# Reshaping a minibinder's interface with YvoA

The target, the HTH-type transcriptional repressor YvoA from Bacillota: MSLDYTNSIPLHVQLKKILEQQIYNGYYTEKLPSERELMDEYYVSRSTVRQSIEQLVRERVLERKPGKGTFVAIRTINDWLGSLHSTSENIEKMGMAPGAKLVASQEIEVFGRLKDVTGLDKAHHFKRVRYADDIPMGIERHYYPVGLGKKLSQYNLDQEAFYELLEKELKVKTFQAEQEIKAGAATRNDAKLLHILEGASIIIAERKITDIHGDFVEFERAHYRADMYSFKITLSRNSK

The starting 66-residue minibinder: MEKLKRRGKQVLDVIGFDAPEDEILVELARRLEEALDKNDEKEMRKLIEKSIKRFEKEFGIKVKLS

Co-folded model of the target and the binder:
Amino acid sequence: MSLDYTNSIPLHVQLKKILEQQIYNGYYTEKLPSERELMDEYYVSRSTVRQSIEQLVRERVLERKPGKGTFVAIRTINDWLGSLHSTSENIEKMGMAPGAKLVASQEIEVFGRLKDVTGLDKAHHFKRVRYADDIPMGIERHYYPVGLGKKLSQYNLDQEAFYELLEKELKVKTFQAEQEIKAGAATRNDAKLLHILEGASIIIAERKITDIHGDFVEFERAHYRADMYSFKITLSRNSK
Amino acid sequence: MEKLKRRGKQVLDVIGFDAPEDEILVELARRLEEALDKNDEKEMRKLIEKSIKRFEKEFGIKVKLS
């Protein structure tokens, strides 16, 4: 997270990467520090700061508002692969306020692949709309064994995170998640709930969670607005 | 029959993942599952068609089968 003044990589490229990481990690959520403040913090010239900011503005990561300063333009919620995170945790990492609204809670019959994945004939189904700074950004369908779902249904699911309830209140130790991510198109119902057009791009994330004994805990199918949610992973090439 | 059963299973998946709250689609899915178990080809074709029609009408996108 610091500049290397002896590096062959130009300082403005380095500073751009630092600022970009801080924006996507939620360190900056609204207004970026002034050019002067950045010069003072990183010990760089004004031209270095301006080049970094101009590149981020060209990439639509930042936006200049005349007379008001430089602001974060992109508020994508990053879901970093490699560990299990709640949607609320991902939203909070971006400096946004998470929200939820329960729109369905009922026992359902389980069919087809969902039966194969869950091993259930019946499930307790929850459907929640998820919000970041009061903007609807995702729809999450959760499927639990009926017993566990009945316990969960006794909580205020507009306010509570499922992972926190499972671990802290119900003493379920989650162990492993298998996740599949694919592209999709918003249905009419998705569009209505998310305030987007029918057919708009969504990210579909399907996740199966098992406990430390290998027993089924939860299956989740989520539809996220593709303009607000991203899955990320850092990969290394070990050639030497 | 193998192709028809595959399409029937795909329709069950669409209903189960995208429309578990739709009472009419859920009933069609239950009947389709029975037809699949019985290898009732005529009933499978009928229920697949009905399910696709209702889903596309209610949800505004085309069902993609492979």

The site included an exposed aromatic, F111, followed by a charged helical stretch, R113 to D116. Nearby target strands presented the basic residues K127, R141 and R221. The binder's first helix lay across this surface, its second met F111 and K115, and the end of its third reached T187 and R188. Every structure and outcome here was computed, and none was measured experimentally.

Each mutant was made from, and compared with, the best design so far, called the incumbent. Replacements always refer to binder residues.

## 1. D13->E/F59->H

The D13->E/F59->H mutant was predicted to bind more weakly than the starting design. Binder D13 had rested against target R113 and hydrogen-bonded to its backbone, while binder F59 had touched T187 and N189 and formed a main-chain hydrogen bond with R188. The mutant could not be placed reliably, and either replacement could have been responsible.

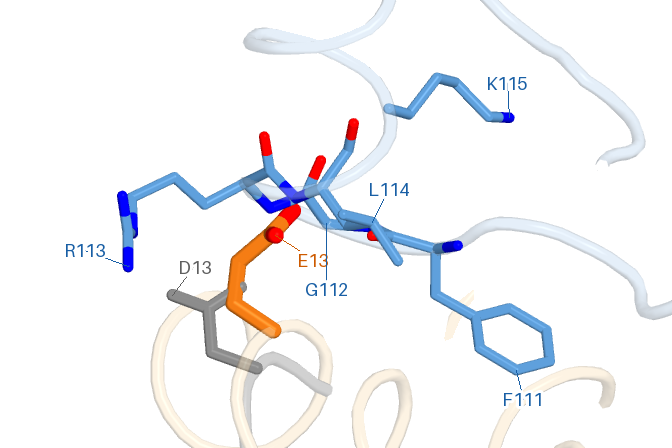
D13->E overlaid on the earlier pose near target F111 to K115, with the old side chain gray, the new one orange and target residues blue. Each close-up shows one of several predicted models, with close polar atoms joined by dashes; some don't hold up in repeat predictions, and the text doesn't count them.

## 2. R30->K

R30->K made essentially no difference to predicted binding and was not kept. In the second helix, the arginine had only grazed target E109, whereas the lysine lay against it and formed a salt bridge. Exposed ion pairs compete with water, which may explain why the new one brought no benefit.

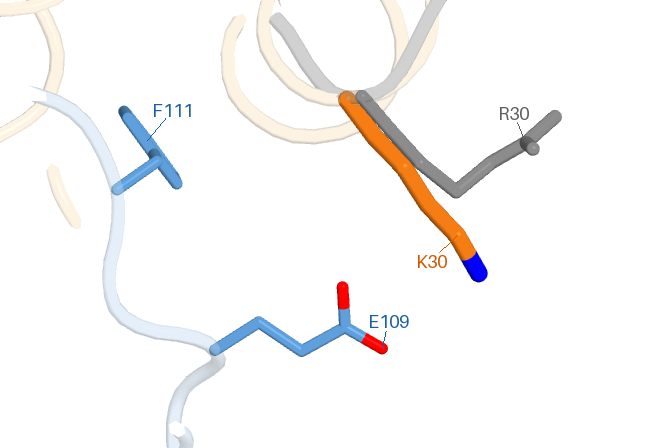
R30->K beside target E109 and F111.

## 3. D13->L

The predicted effect of D13->L was strongly negative. No dependable pose emerged. A leucine side chain cannot make the hydrogen bond that aspartate had made to the target's R113 backbone, so the replacement probably left a polar group there without its partner.

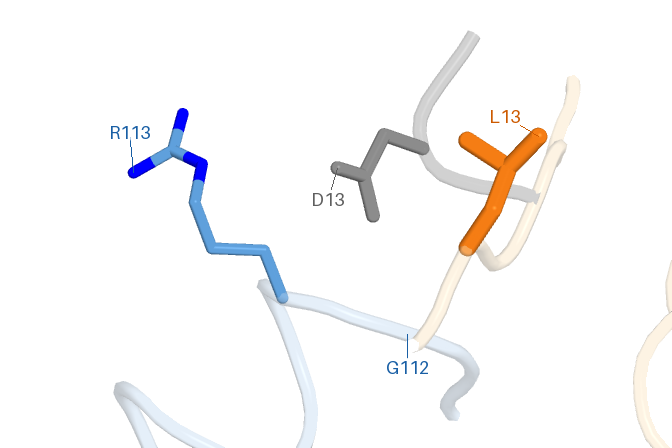
D13->L overlaid on the earlier pose, with target G112 and R113.

## 4. D37->E/M44->A

D37->E/M44->A was expected neither to help nor to hurt, and the starting design remained the incumbent. These positions, in the second and third helices, had no consistent contact with YvoA before or after. Contacts appeared elsewhere, including a salt bridge from binder K9 to target D116, without shifting the outcome.

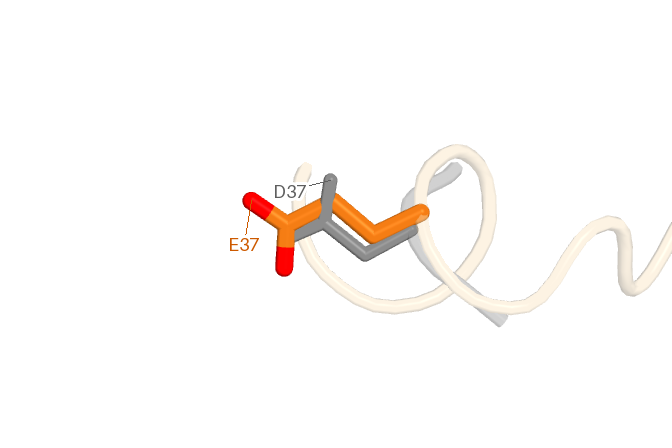
D37->E, with no target residue near enough to draw.

## 5. E21->I

With E21->I, the binder was predicted to bind more weakly. The glutamate had lain against target H125 and formed salt bridges with K127 and R141. The mutant's placement was uncertain, but a hydrocarbon side chain facing this basic patch likely gave up useful charge pairing.

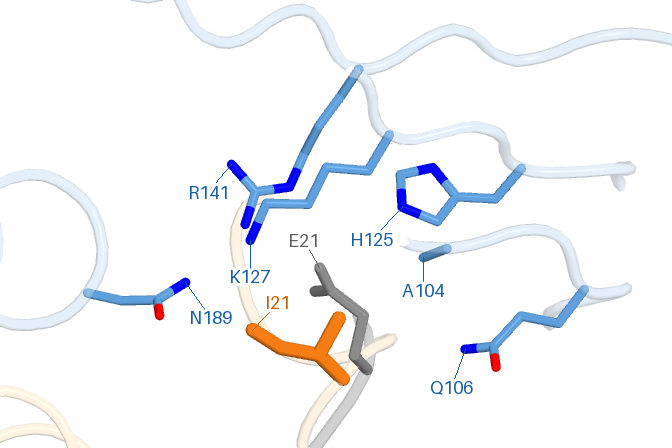
E21->I overlaid on the earlier pose, with target residues including H125, K127 and R141.

## 6. P20->A/V26->P

P20->A/V26->P was predicted to bind far more tightly and became the incumbent. Binder P20 had sat against target H125 and R141. Alanine instead touched I108 and hydrogen-bonded through its backbone to Q106. Position 26, in the second helix, only brushed target F111 as either residue.

Nearby, binder F17 gained a backbone hydrogen bond to target Y143, while binder D18 lost its own to R141. Removing a proline frees a backbone NH and adding one restricts the chain, so this region may have settled differently. Neither replacement was tested alone, so the credit belonged to the pair.

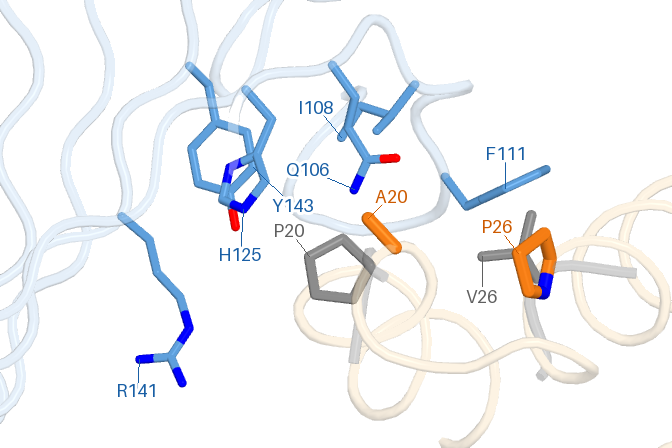
P20->A/V26->P among target Q106, I108, F111, H125, R141 and Y143.

## 7. D13->N/A29->I

D13->N/A29->I was expected to hurt badly. One replacement removed the charge beside target R113, and the other put a branched side chain where alanine had fitted against target F111. With no trustworthy pose, lost charge and crowding were both plausible causes.

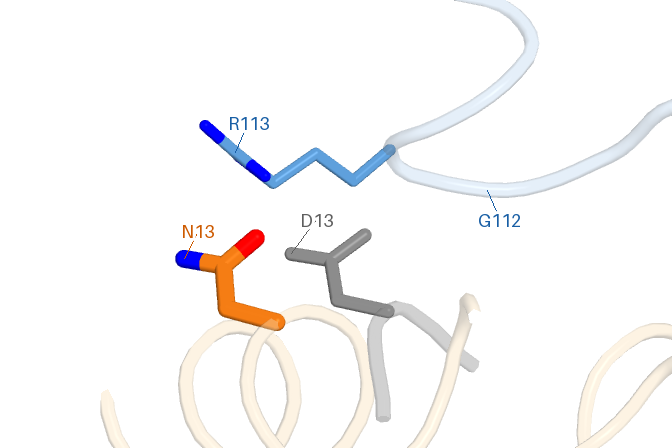
D13->N next to target G112 and R113.

## 8. F17->K

F17->K had a large negative predicted effect. The phenyl ring had nestled among target R113, L114, F219 and R221, and the lysine mutant had no well-defined placement. Lysine presumably sacrificed that nonpolar packing while bringing a positive charge close to the arginines.

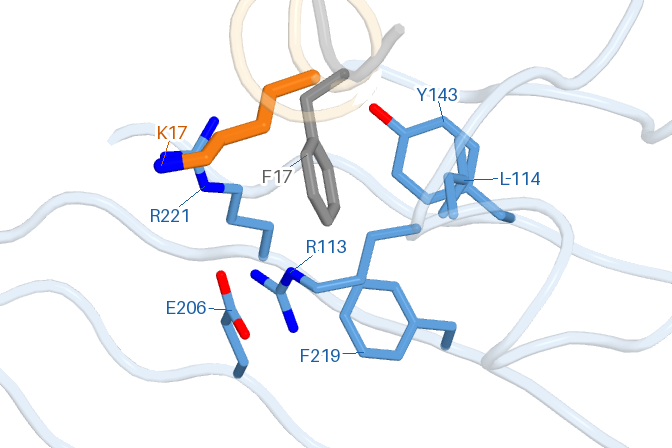
F17->K overlaid on the earlier pose, with target residues including R113, L114, F219 and R221.

## 9. A20->I

The A20->I mutant was predicted to bind much more weakly. Isoleucine still touched target I108 and also reached F111, but the backbone hydrogen bond to Q106 disappeared, as did that from binder F17 to target Y143. The bulkier, beta-branched side chain may have pushed the backbone away from its partners, costing more than the added packing returned.

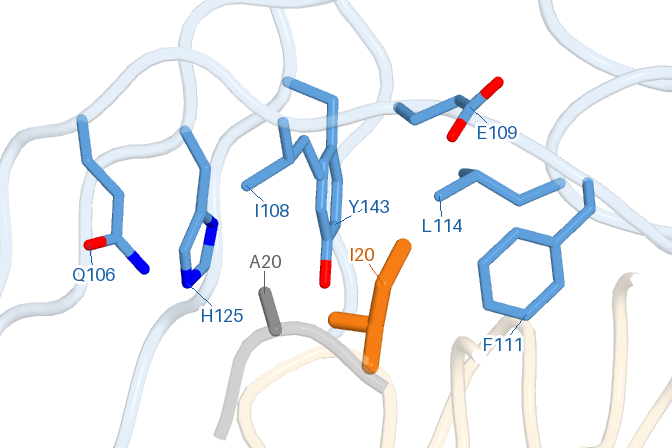
A20->I with target residues including Q106, I108, F111 and Y143.

## 10. A29->H/R30->Y

For A29->H/R30->Y, the predicted effect was sharply negative. In the incumbent, both binder residues leaned on target F111, and R30 by now formed a salt bridge with E109. The new rings may have crowded F111, and tyrosine could not supply the ion pair. No reliable pose was available to distinguish these explanations.

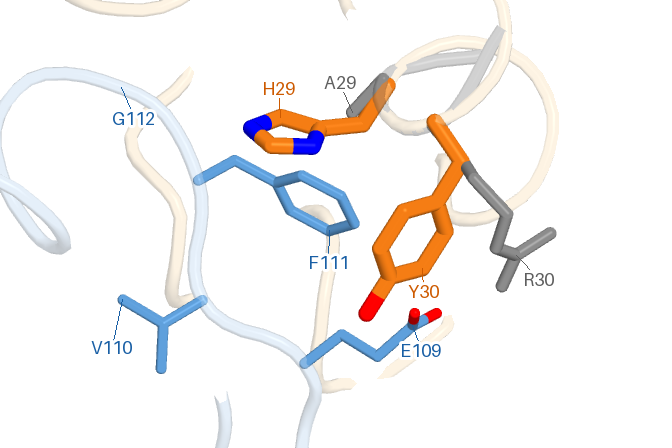
A29->H/R30->Y overlaid on the earlier pose, with target E109 to G112.

## 11. D13->N

On its own, D13->N was predicted to bind far more weakly. Asparagine preserved the packing against target R113 and the hydrogen bond to its backbone, though binder L12 lost touch with target F111 and G112.

The charge therefore seemed to matter, even with target D116 nearby. R113 sat at the start of a target helix, where exposed backbone NH groups generally favor a carboxylate. This replacement was also enough to produce a large predicted loss without A29->I.

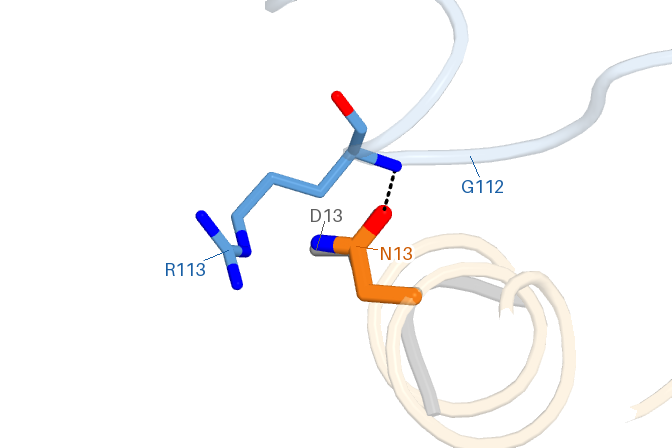
D13->N alongside target G112 and R113.

## 12. D13->E

D13->E alone was expected to hurt severely. Glutamate kept the charge but added a methylene, and the mutant could not be positioned with confidence. Together with the leucine and asparagine results, this suggested that the target's R113 backbone called for both the charge and the short reach of aspartate.

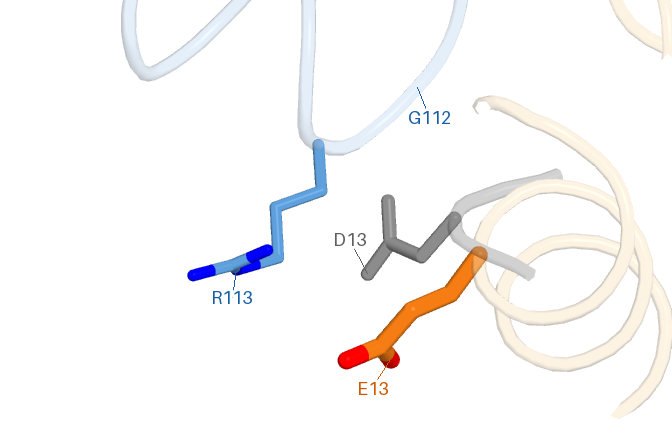
D13->E beside target G112 and R113.

## 13. E21->D

The predicted effect of E21->D was positive, and it was carried forward. Aspartate kept the salt bridges to target K127 and R141, though it no longer packed against K127. Binder D18 gained a salt bridge to R141, while binder L12 lost its contacts with F111 and G112. Unlike isoleucine, the shorter acid preserved the charge pairing, perhaps with less flexibility to lose on binding.

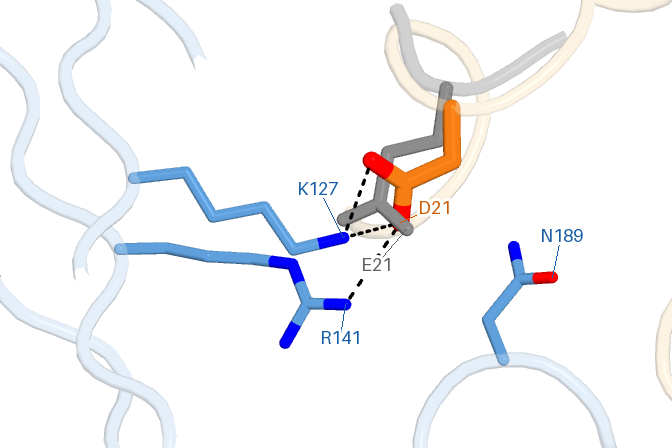
E21->D with target K127, R141 and N189.

## 14. K50->E/K57->E

K50->E/K57->E was predicted to bind much more weakly. Binder K50 had made no lasting target contact, and K57 had bonded to target R188 only through its backbone, so the contacts did not explain the result. The mutant's pose was uncertain. Reversing both charges might have disturbed the third helix or the overall electrostatics.

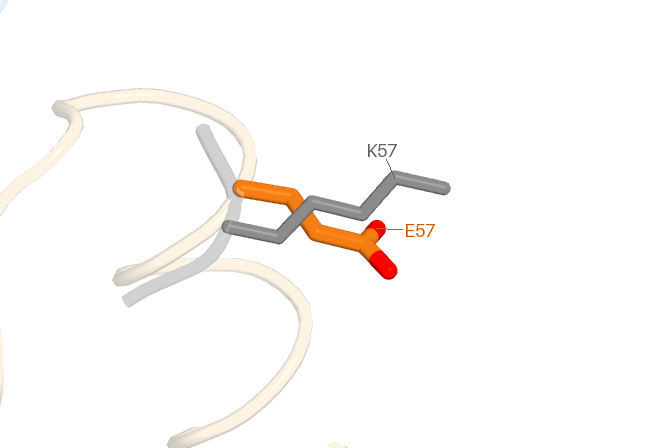
K57->E, with no target residue close enough to show.

## 15. D18->Y

D18->Y was expected to help, and this mutant became the incumbent. The aspartate's salt bridge to target R141 gave way to a ring lying against R141, T187 and H223. Aromatic rings pack well on arginine and histidine, and that broader contact plausibly outweighed the lost ion pair. Elsewhere, binder L12 regained target G112, while binder F17 lost its backbone hydrogen bond to Y143.

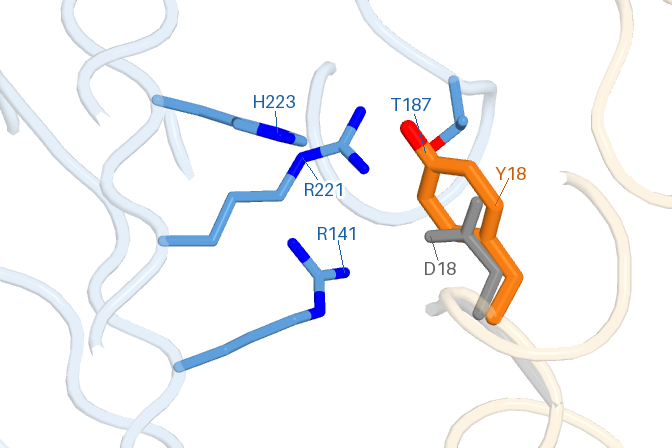
D18->Y among target R141, T187, R221 and H223.

## 16. E33->Q

The predicted effect of E33->Q was heavily negative. Glutamate had formed a salt bridge with target K115, whereas the similarly sized but neutral glutamine rested on F111. The salt bridges from binder K9 to target D116 and binder D21 to target R141 also vanished, suggesting that the charge at 33 helped align the wider interface.

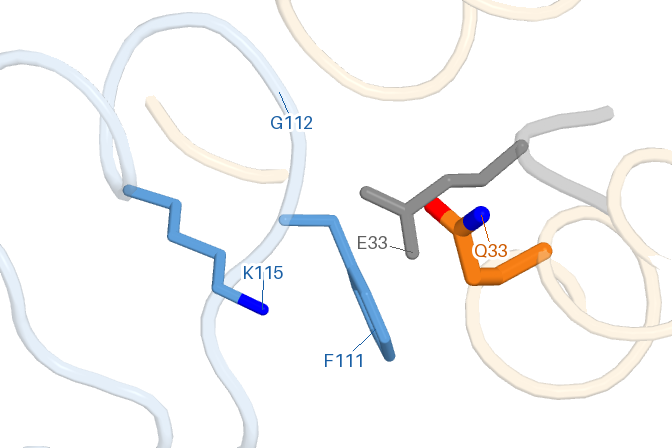
E33->Q near target F111, G112 and K115.

## 17. G16->V/Y18->F

G16->V/Y18->F was predicted to bind far more weakly. Glycine had scarcely reached target F111 and L114, while valine pressed on L114 and made a backbone hydrogen bond to Y143. Phenylalanine kept target T187 and H223 but exchanged R141 for R221. Binder K9 and D21 lost their salt bridges to D116 and R141, respectively. The added bulk, the missing hydroxyl or both could have been responsible.

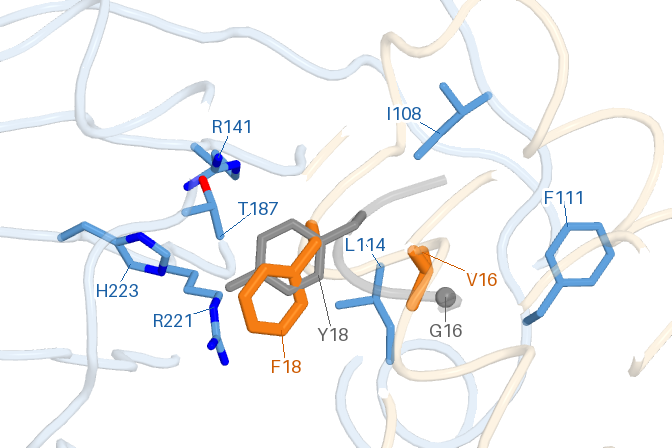
G16->V/Y18->F with target residues including L114, R141, T187, R221 and H223.

## 18. I61->V

I61->V left predicted binding about the same and was not adopted. In this binder loop, isoleucine had touched target A185 and T187, and valine kept only T187. The reach to A185 apparently contributed little.

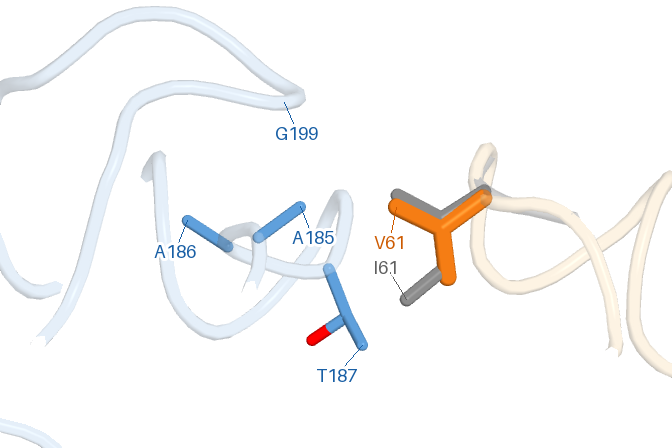
I61->V beside target A185, A186, T187 and G199.

## The best design and what YvoA favored

The best design was mutant 15, which carried D18->Y/P20->A/E21->D/V26->P. It had a confidently modelled interface and was predicted to bind far more tightly than the start.

Its sequence: MEKLKRRGKQVLDVIGFYAADDEILPELARRLEEALDKNDEKEMRKLIEKSIKRFEKEFGIKVKLS

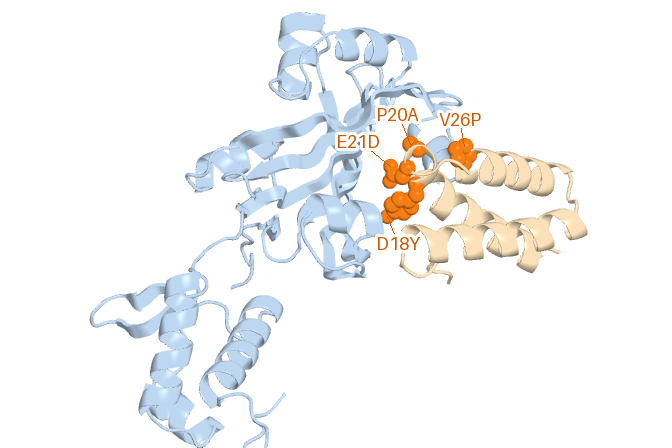
The whole final complex, with YvoA pale blue, the binder pale orange and the side chains changed from the start as orange spheres.

The predictions favored a first helix bearing short acids and aromatic rings. Aspartate suited binder position 13, against the target's R113 backbone, and position 21, facing K127 and R141. Binder F17 lay against target R221, and Y18 against R141, T187 and H223. A small alanine at 20, near target I108, was favored in combination with proline at 26.

In the second helix, the predictions favored an acid at 33 for target K115. Binder A29 and R30 covered target F111, though lysine was tolerated at 30 in the starting design. Binder residues 57 to 59 held target R188 through their backbone, and position 61 accepted isoleucine or valine.

The predictions argued against neutralizing 13, 21 or 33, lengthening the acid at 13, and placing lysine at 17 or a bulky branched residue at 20. A29->H/R30->Y, K50->E/K57->E and G16->V/Y18->F were also disfavored, but were tested only as pairs.